# Editing an antibody Fv against a bacterial META domain-containing protein

An arginine stands out at this site on a bacterial META domain-containing protein, where both chains of the starting antibody meet it. Every structure and outcome here is computed, and none comes from a binding experiment.

Target sequence: MKKSLILLSVLAFFGCANTNNVEVAKEVKKLENKEYKISKIIVKDTNKEYSNSSNWSLIIEDNKLGMFVGCNRIFSAIKQENNNIYYENPASTKMMCPNQVMEVENAVASSLTSMQIIENGLENDKVKIIFE

Starting design: VH: DVQLQESGPSLVKPSQTLSLTCSVTGDTGDDELWSWIRKFPGNRLEYMGYVSAGDFPLYNPSLKSRISITRDTSKNQYYLDLNSVTTEDTATYYCANYSFEYWGQGTLVTVSA VL: DIVLTQSPATLSVTPGNSVSLSCRASQSIGINLHWYQQKSHESPRLLIKYASIRNSGIPSRFSGSGSGTDFTLSINSVETEDFGMYFCQQNDLRMATFGGGTKLEIK

Here is the predicted structure of the unmutated complex.
Amino acid sequence: MKKSLILLSVLAFFGCANTNNVEVAKEVKKLENKEYKISKIIVKDTNKEYSNSSNWSLIIEDNKLGMFVGCNRIFSAIKQENNNIYYENPASTKMMCPNQVMEVENAVASSLTSMQIIENGLENDKVKIIFE
Amino acid sequence: DVQLQESGPSLVKPSQTLSLTCSVTGDTGDDELWSWIRKFPGNRLEYMGYVSAGDFPLYNPSLKSRISITRDTSKNQYYLDLNSVTTEDTATYYCANYSFEYWGQGTLVTVSA
Amino acid sequence: DIVLTQSPATLSVTPGNSVSLSCRASQSIGINLHWYQQKSHESPRLLIKYASIRNSGIPSRFSGSGSGTDFTLSINSVETEDFGMYFCQQNDLRMATFGGGTKLEIK
């Protein structure tokens, strides 16, 4: 049956024809050029959850990302493809802050290779960052 | 020890561009970020923005249309350009590192016809 | 934007007495609050970082406390060299914010 016509008429998005709920696979997720407030970060190795206590956020401006999770400014060029963010030469300032702040920042900083863009955040095998 | 020094004009006319240089000496580390801050008459401090290596700068939103912060890593210098100044831009201008542990001595810039 | 409100604006003290300076944030900033001293014709000097950690070389008569929205800088037994302006400051991703300052002057 008319699989090609259904693809052209994205109106089938609401349950017509047997796209069979692959609508999620058609949607390419990208972060927008704006500031995202971070509500919590989960460090997967320890299964520790850290809640925002000091105005954590990240910002996307074109192909660049900046992040603050309590101490240093973390920044990187990025590329967004296939529901992922890829970090290109990430860097940060080098302040030494209280240990509990540094734990979160170190976990995030060590995970800056790539992350999947998810419904409410970013995630890879090392951390899950949850937006507000 | 790290030392910072601001240089540039002490008097600028309204509508012109204020241009300042921050010269940095000493061991600063490779990834340090350099900020500009100004102190108005009456002792109010205002953060203006910073520049980072290999990235674009971030600016105070209230200044974003008028400000440019750039760097020359080969000279270890950082630059502030503030366009279309008015008398309200009269202030002492400082450069500082990201943690504000190191500050320049400050330079007073007067905007006057 | 986060607003830092310092009080009092001016504090007069006789050397040897102790004082407390207040800084309040318009929203919670955790412990991300720093204190600076600025004397006439000098650059700001970092005193206390992260609410309570003295910077290297800062005398022990300076101490800081607080978290969330309310912060205090305490100077135990004020010395004549302590007179000047005191500012609180916080960072976020885009910018730093400074309080309006407290002037500490001789009574």

H: and L: mark the antibody's heavy and light chains, while unprefixed residues, including that arginine, R73, belong to the target. Numbering is sequential along each chain. Each trial edits the incumbent, the best design so far, and is compared with it.

## Trial 1

Q: What follows from H:D55->N in CDR-H2 and L:G30->R in CDR-L1?

A: A large predicted loss. Beforehand, H:D55 grazes K64 and L:G30 hydrogen-bonds to S53, backbone to backbone. Arginine may not fit where glycine does, but the variant has no reliable pose to show this.

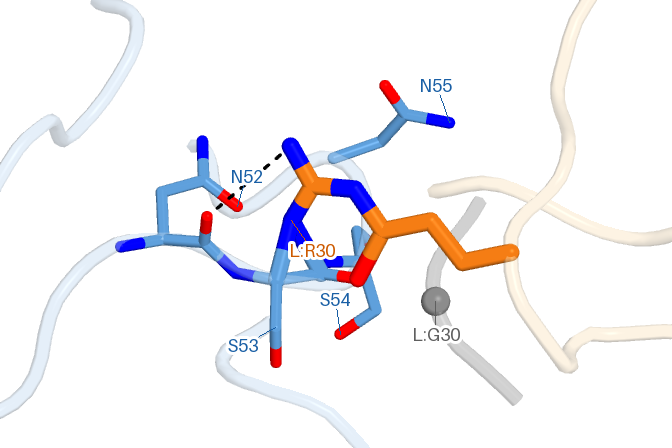
L:G30->R near S53, S54 and N55, with the old side chain gray, the new one orange and target residues blue. These views use one predicted model apiece and draw its polar contacts as dashes; the text counts only contacts that most of the models share.

## Trial 2

Q: How do two positive charges fare, H:L58->K in CDR-H2 and L:Y50->R in CDR-L2?

A: They are predicted to diminish binding sharply. The edits remove a ring resting against C97 and P98 and a leucine skimming E61. Charge may suit the nonpolar C97 and P98 patch poorly, though the new pose is uncertain.

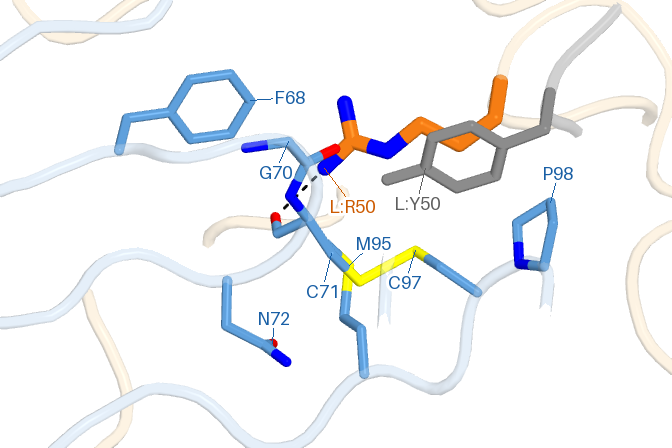
L:Y50->R beside M95, C97 and P98.

## Trial 3

Q: What do H:A53->I and H:D55->E do in CDR-H2?

A: Predicted binding is about level, so the incumbent stays. Neither residue at H:53 holds a steady contact. H:E55 keeps the negative charge, and its backbone hydrogen-bonds to K64 without evident benefit.

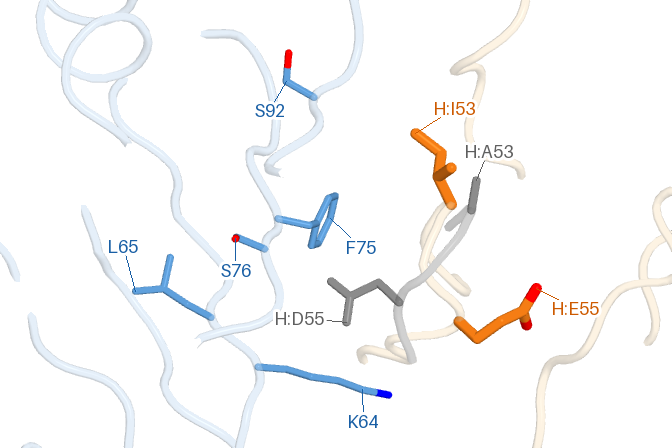
H:D55->E and H:A53->I, with K64, F75 and S76.

## Trial 4

Q: What if two acids become amides, H:D31->N in CDR-H1 and L:D92->N in CDR-L3?

A: The modelled interface holds about even, and neither edit is kept. H:N31 trades a salt bridge with K94 for a hydrogen bond to the S92 backbone, perhaps a fair exchange. L:N92 touches N55 without the former hydrogen bond, and its backbone still bonds to R73.

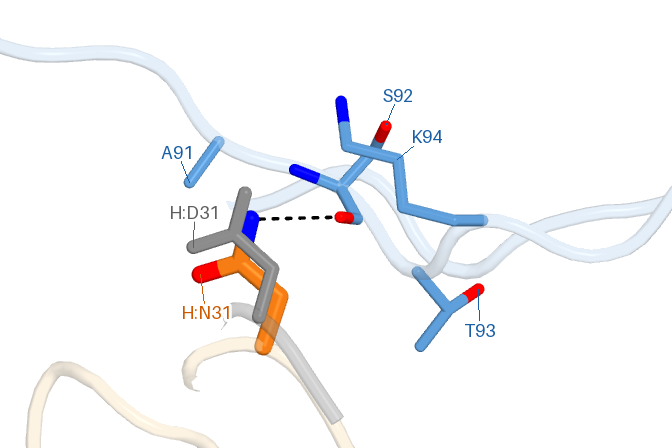
H:D31->N near S92 and K94.

## Trial 5

Q: How does CDR-L3 take L:D92->K with L:R94->Y?

A: The modelled interface deteriorates severely. The original side chains hydrogen-bond to N55 and form a salt bridge with E35, respectively. Lysine might be repelled by R73, but the variant cannot be placed with confidence.

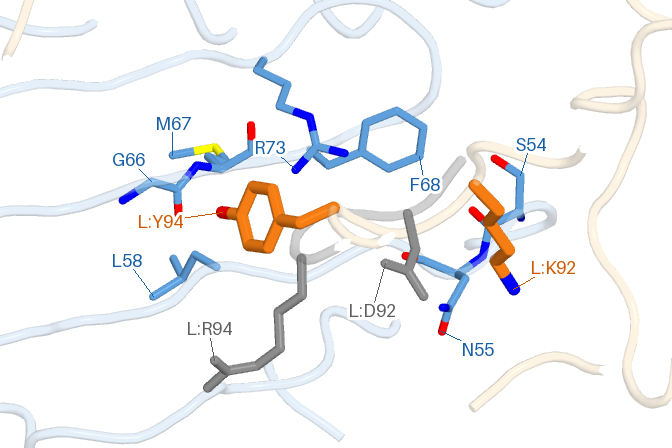
L:R94->Y and L:D92->K laid onto the earlier pose, with N55, F68 and R73.

## Trial 6

Q: What comes of exchanging aromatics, H:W34->Y in CDR-H1 and H:Y50->W in CDR-H2?

A: A predicted gain, and this design becomes the incumbent. The broader ring of H:W50 reaches F75 as well as R73, while framework H:Y47 and the L:M95 backbone gain hydrogen bonds to R73. H:34 has no steady contact either way, so any contribution is probably indirect.

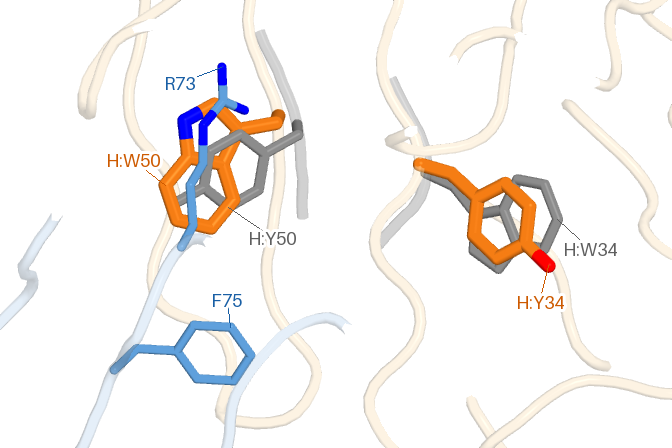
H:Y50->W and H:W34->Y, with R73 and F75.

## Trial 7

Q: What is the effect of H:S52->A in CDR-H2 plus L:N32->H in CDR-L1?

A: The pair is predicted to diminish binding. H:A52 still meets F75, and L:H32 keeps S54 while adding G70 and V101. However, H:L33 and H:Y47 lose their contacts with R73, which may outweigh those additions.

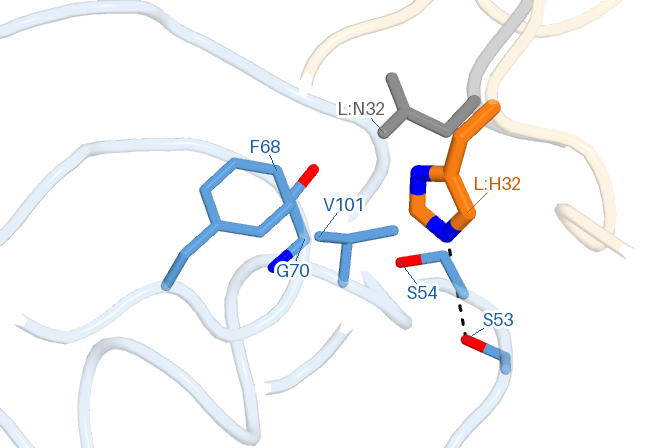
L:N32->H among S54, G70 and V101.

## Trial 8

Q: Do the conservative edits L:I53->V in CDR-L2 and L:L93->I in CDR-L3 matter?

A: Yes, they bring a predicted loss. L:V53 gives up a faint touch on P98. L:I93 still lies against I59, G66, M67 and F68, but loses target L58 and its own backbone bond to R73. Branching nearer the backbone may spoil the fit.

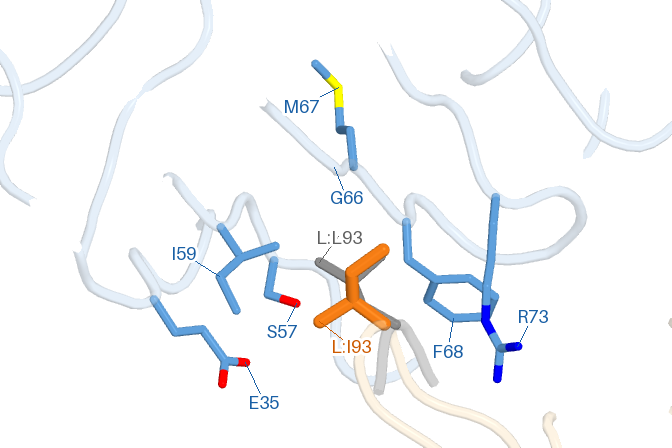
L:L93->I with I59, F68 and R73.

## Trial 9

Q: Where do L:Q27->H in CDR-L1 and L:D92->F in CDR-L3 lead?

A: To a large predicted loss. L:H27 loses a marginal contact with N55. L:F92 leans on S54 and N55, but the hydrogen bonds to N55 and R73 disappear. L:R94 also comes close to R73, plausibly adding repulsion.

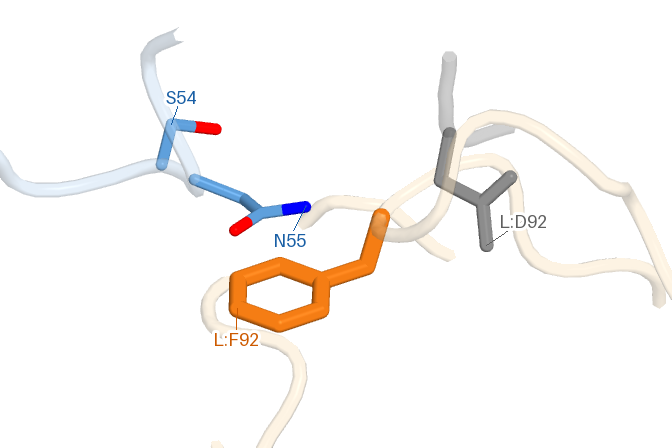
L:D92->F beside S54 and N55, with the old binder laid onto the new pose.

## Trial 10

Q: How does CDR-H2 respond to H:D55->N with H:L58->Y?

A: The modelled interface deteriorates greatly. H:N55 loses the incumbent's backbone hydrogen bond to K64, while H:Y58 meets I59 as leucine does. Removing negative charge near a lysine may hurt, but these modest contact changes hardly explain so large an effect.

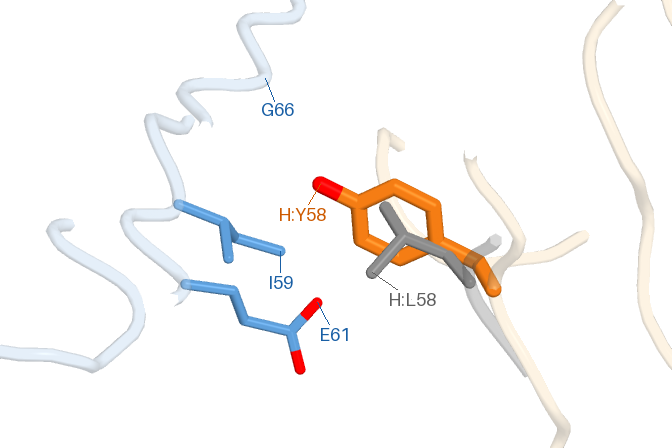
H:L58->Y near I59 and E61.

## Trial 11

Q: What happens with H:W50->Q in CDR-H2 and L:L93->F in CDR-L3?

A: Predicted binding diminishes. H:Q50 only brushes R73 and leaves F75. L:F93 retains I59 and its backbone bond to R73 but loses target L58 and G66 through F68, suggesting that the ring cannot settle where leucine does.

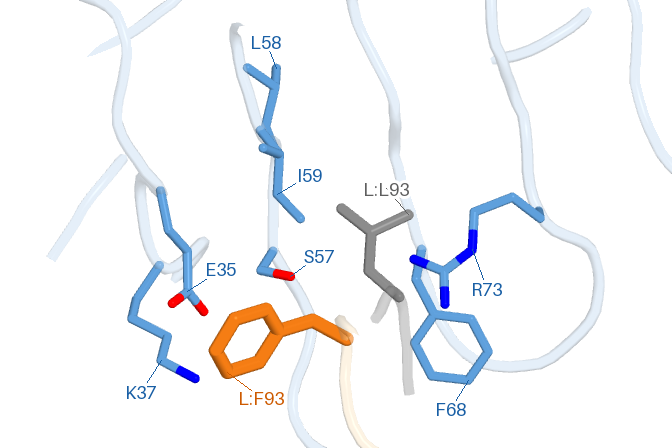
L:L93->F with I59, F68 and R73.

## Trial 12

Q: What results from H:L58->F in CDR-H2 and L:Y50->D in CDR-L2?

A: A steep predicted loss. H:F58 keeps I59, but L:D50 abandons tyrosine's contacts with M95, C97 and P98, a nonpolar surface probably ill suited to a short acid. The pose shifts, and H:Y47 and H:W50 lose their hold on R73.

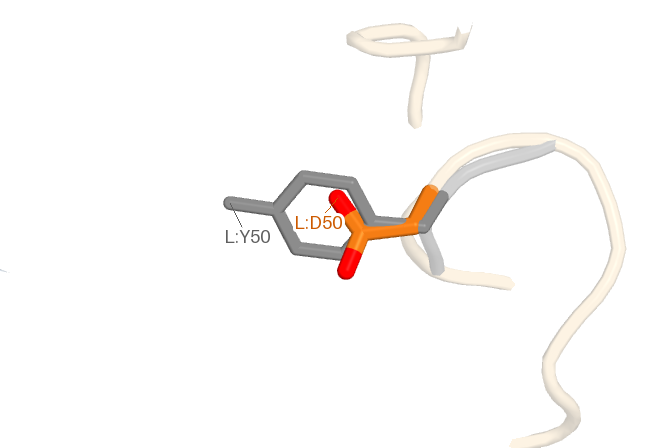
L:Y50->D, with the old binder laid onto the new pose and no target residue near enough to draw.

## Trial 13

Q: How do H:G54->L in CDR-H2 and L:N91->M in CDR-L3 perform?

A: Together they are predicted to boost binding, and both join the incumbent. Where glycine only skims K64, H:L54 bonds to it through the backbone and covers F75 and S76. L:91 switches from F68 to R73. Added nonpolar burial is a plausible reason, though neither edit is tested alone.

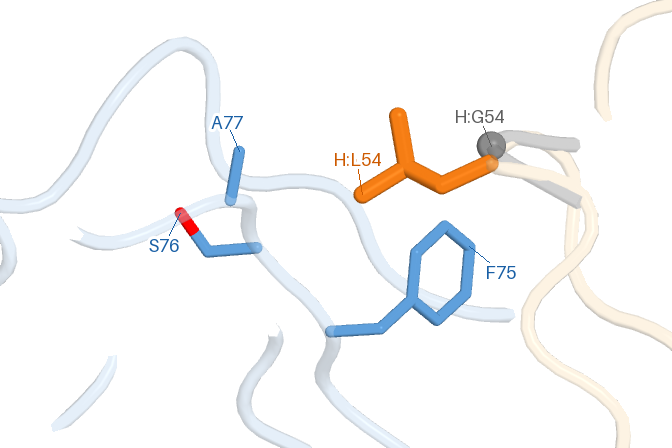
H:G54->L beside F75, S76 and A77.

## Trial 14

Q: What if CDR-L3 receives L:D92->N and L:R94->M?

A: The modelled interface deteriorates. Both positions keep their packing, but the hydrogen bond to N55 and the salt bridge with E35 vanish. Since L:D92->N appears tolerated in trial 4, the salt bridge is the likelier cause.

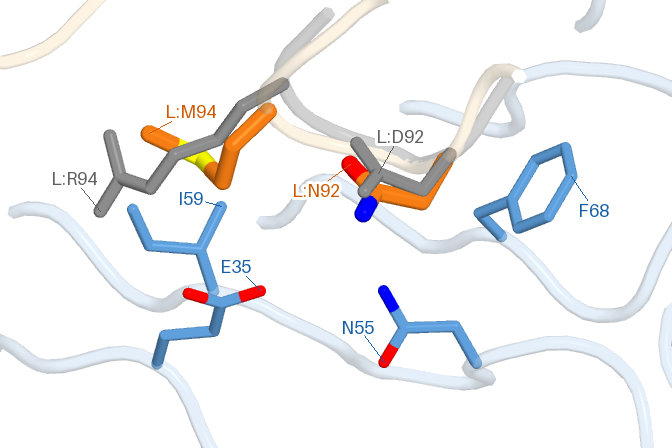
L:D92->N and L:R94->M, with E35, N55 and I59.

## Trial 15

Q: What does reversing an edit, H:W50->Y, do alongside H:Y98->H in CDR-H3?

A: The modelled interface improves, giving a new incumbent. H:Y50 loses T93 but holds R73 and F75. H:H98 keeps its packing and its bond to the C71 backbone, and trades a hydrogen bond to the R73 backbone for one to T93. The smaller rings may fit better together.

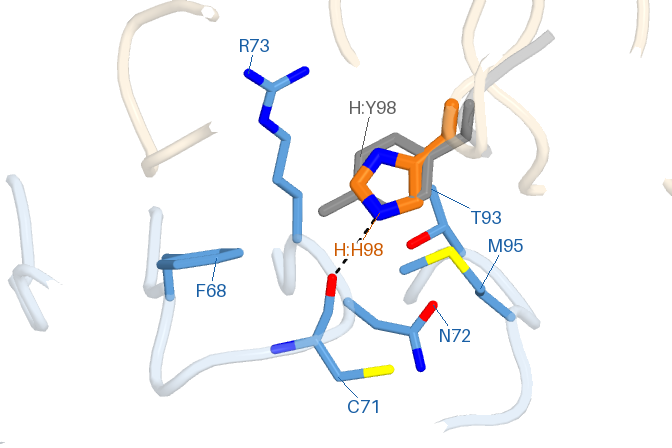
H:Y98->H among C71, R73, T93 and M95.

## Trial 16

Q: What follows from L:Y50->F in CDR-L2 and L:L93->R in CDR-L3?

A: They are predicted to diminish binding greatly. L:F50 stays on C97 and P98 but, lacking a hydroxyl, loses a hydrogen bond to the G70 backbone. Of leucine's packing partners, L:R93 retains only I59, probably because charge suits this largely nonpolar patch badly.

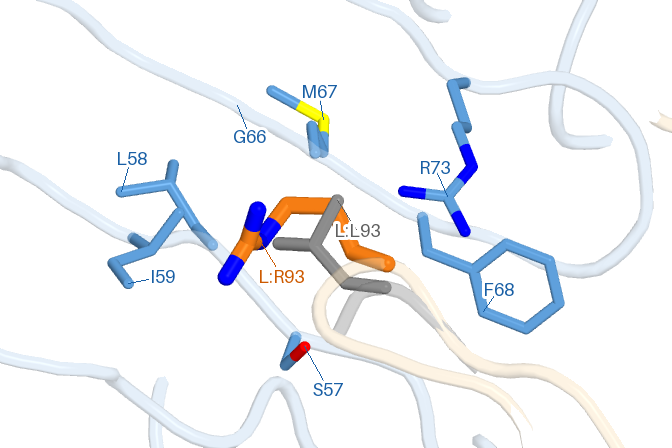
L:L93->R with I59, M67, F68 and R73.

## The final design and what the predictions favor

The trial 15 design is the overall best, with a confidently modelled interface and a large predicted gain over the start. It carries H:W34->Y, H:G54->L, H:Y98->H and L:N91->M.

Final design: VH: DVQLQESGPSLVKPSQTLSLTCSVTGDTGDDELYSWIRKFPGNRLEYMGYVSALDFPLYNPSLKSRISITRDTSKNQYYLDLNSVTTEDTATYYCANHSFEYWGQGTLVTVSA VL: DIVLTQSPATLSVTPGNSVSLSCRASQSIGINLHWYQQKSHESPRLLIKYASIRNSGIPSRFSGSGSGTDFTLSINSVETEDFGMYFCQQMDLRMATFGGGTKLEIK

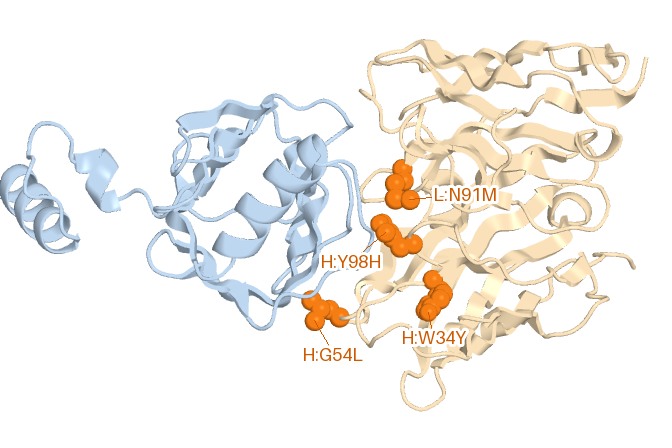
The whole final complex, target pale blue and binder pale orange, with side chains that differ from the start as orange spheres.

The predictions favor surrounding R73 with rings at H:50 and H:98 and with hydrogen bonds from H:Y47 and the CDR-L3 backbone. They also favor well-fitted nonpolar cover: leucine at L:93 against I59 and G66 through F68, leucine at H:54 on F75 together with methionine at L:91, and tyrosine at L:50 over C97 and P98. Among polar positions, they prefer arginine at L:94 facing E35, a small polar residue at L:92 beside N55, and possibly an acid at H:55 near K64.

Because the edits come in pairs, these single-position preferences remain inferences. With that caution, the predictions disfavor charge at L:50 or L:93, reshaping the L:93 leucine, bulk at L:30 or L:92, and new peripheral contacts that come at the expense of R73.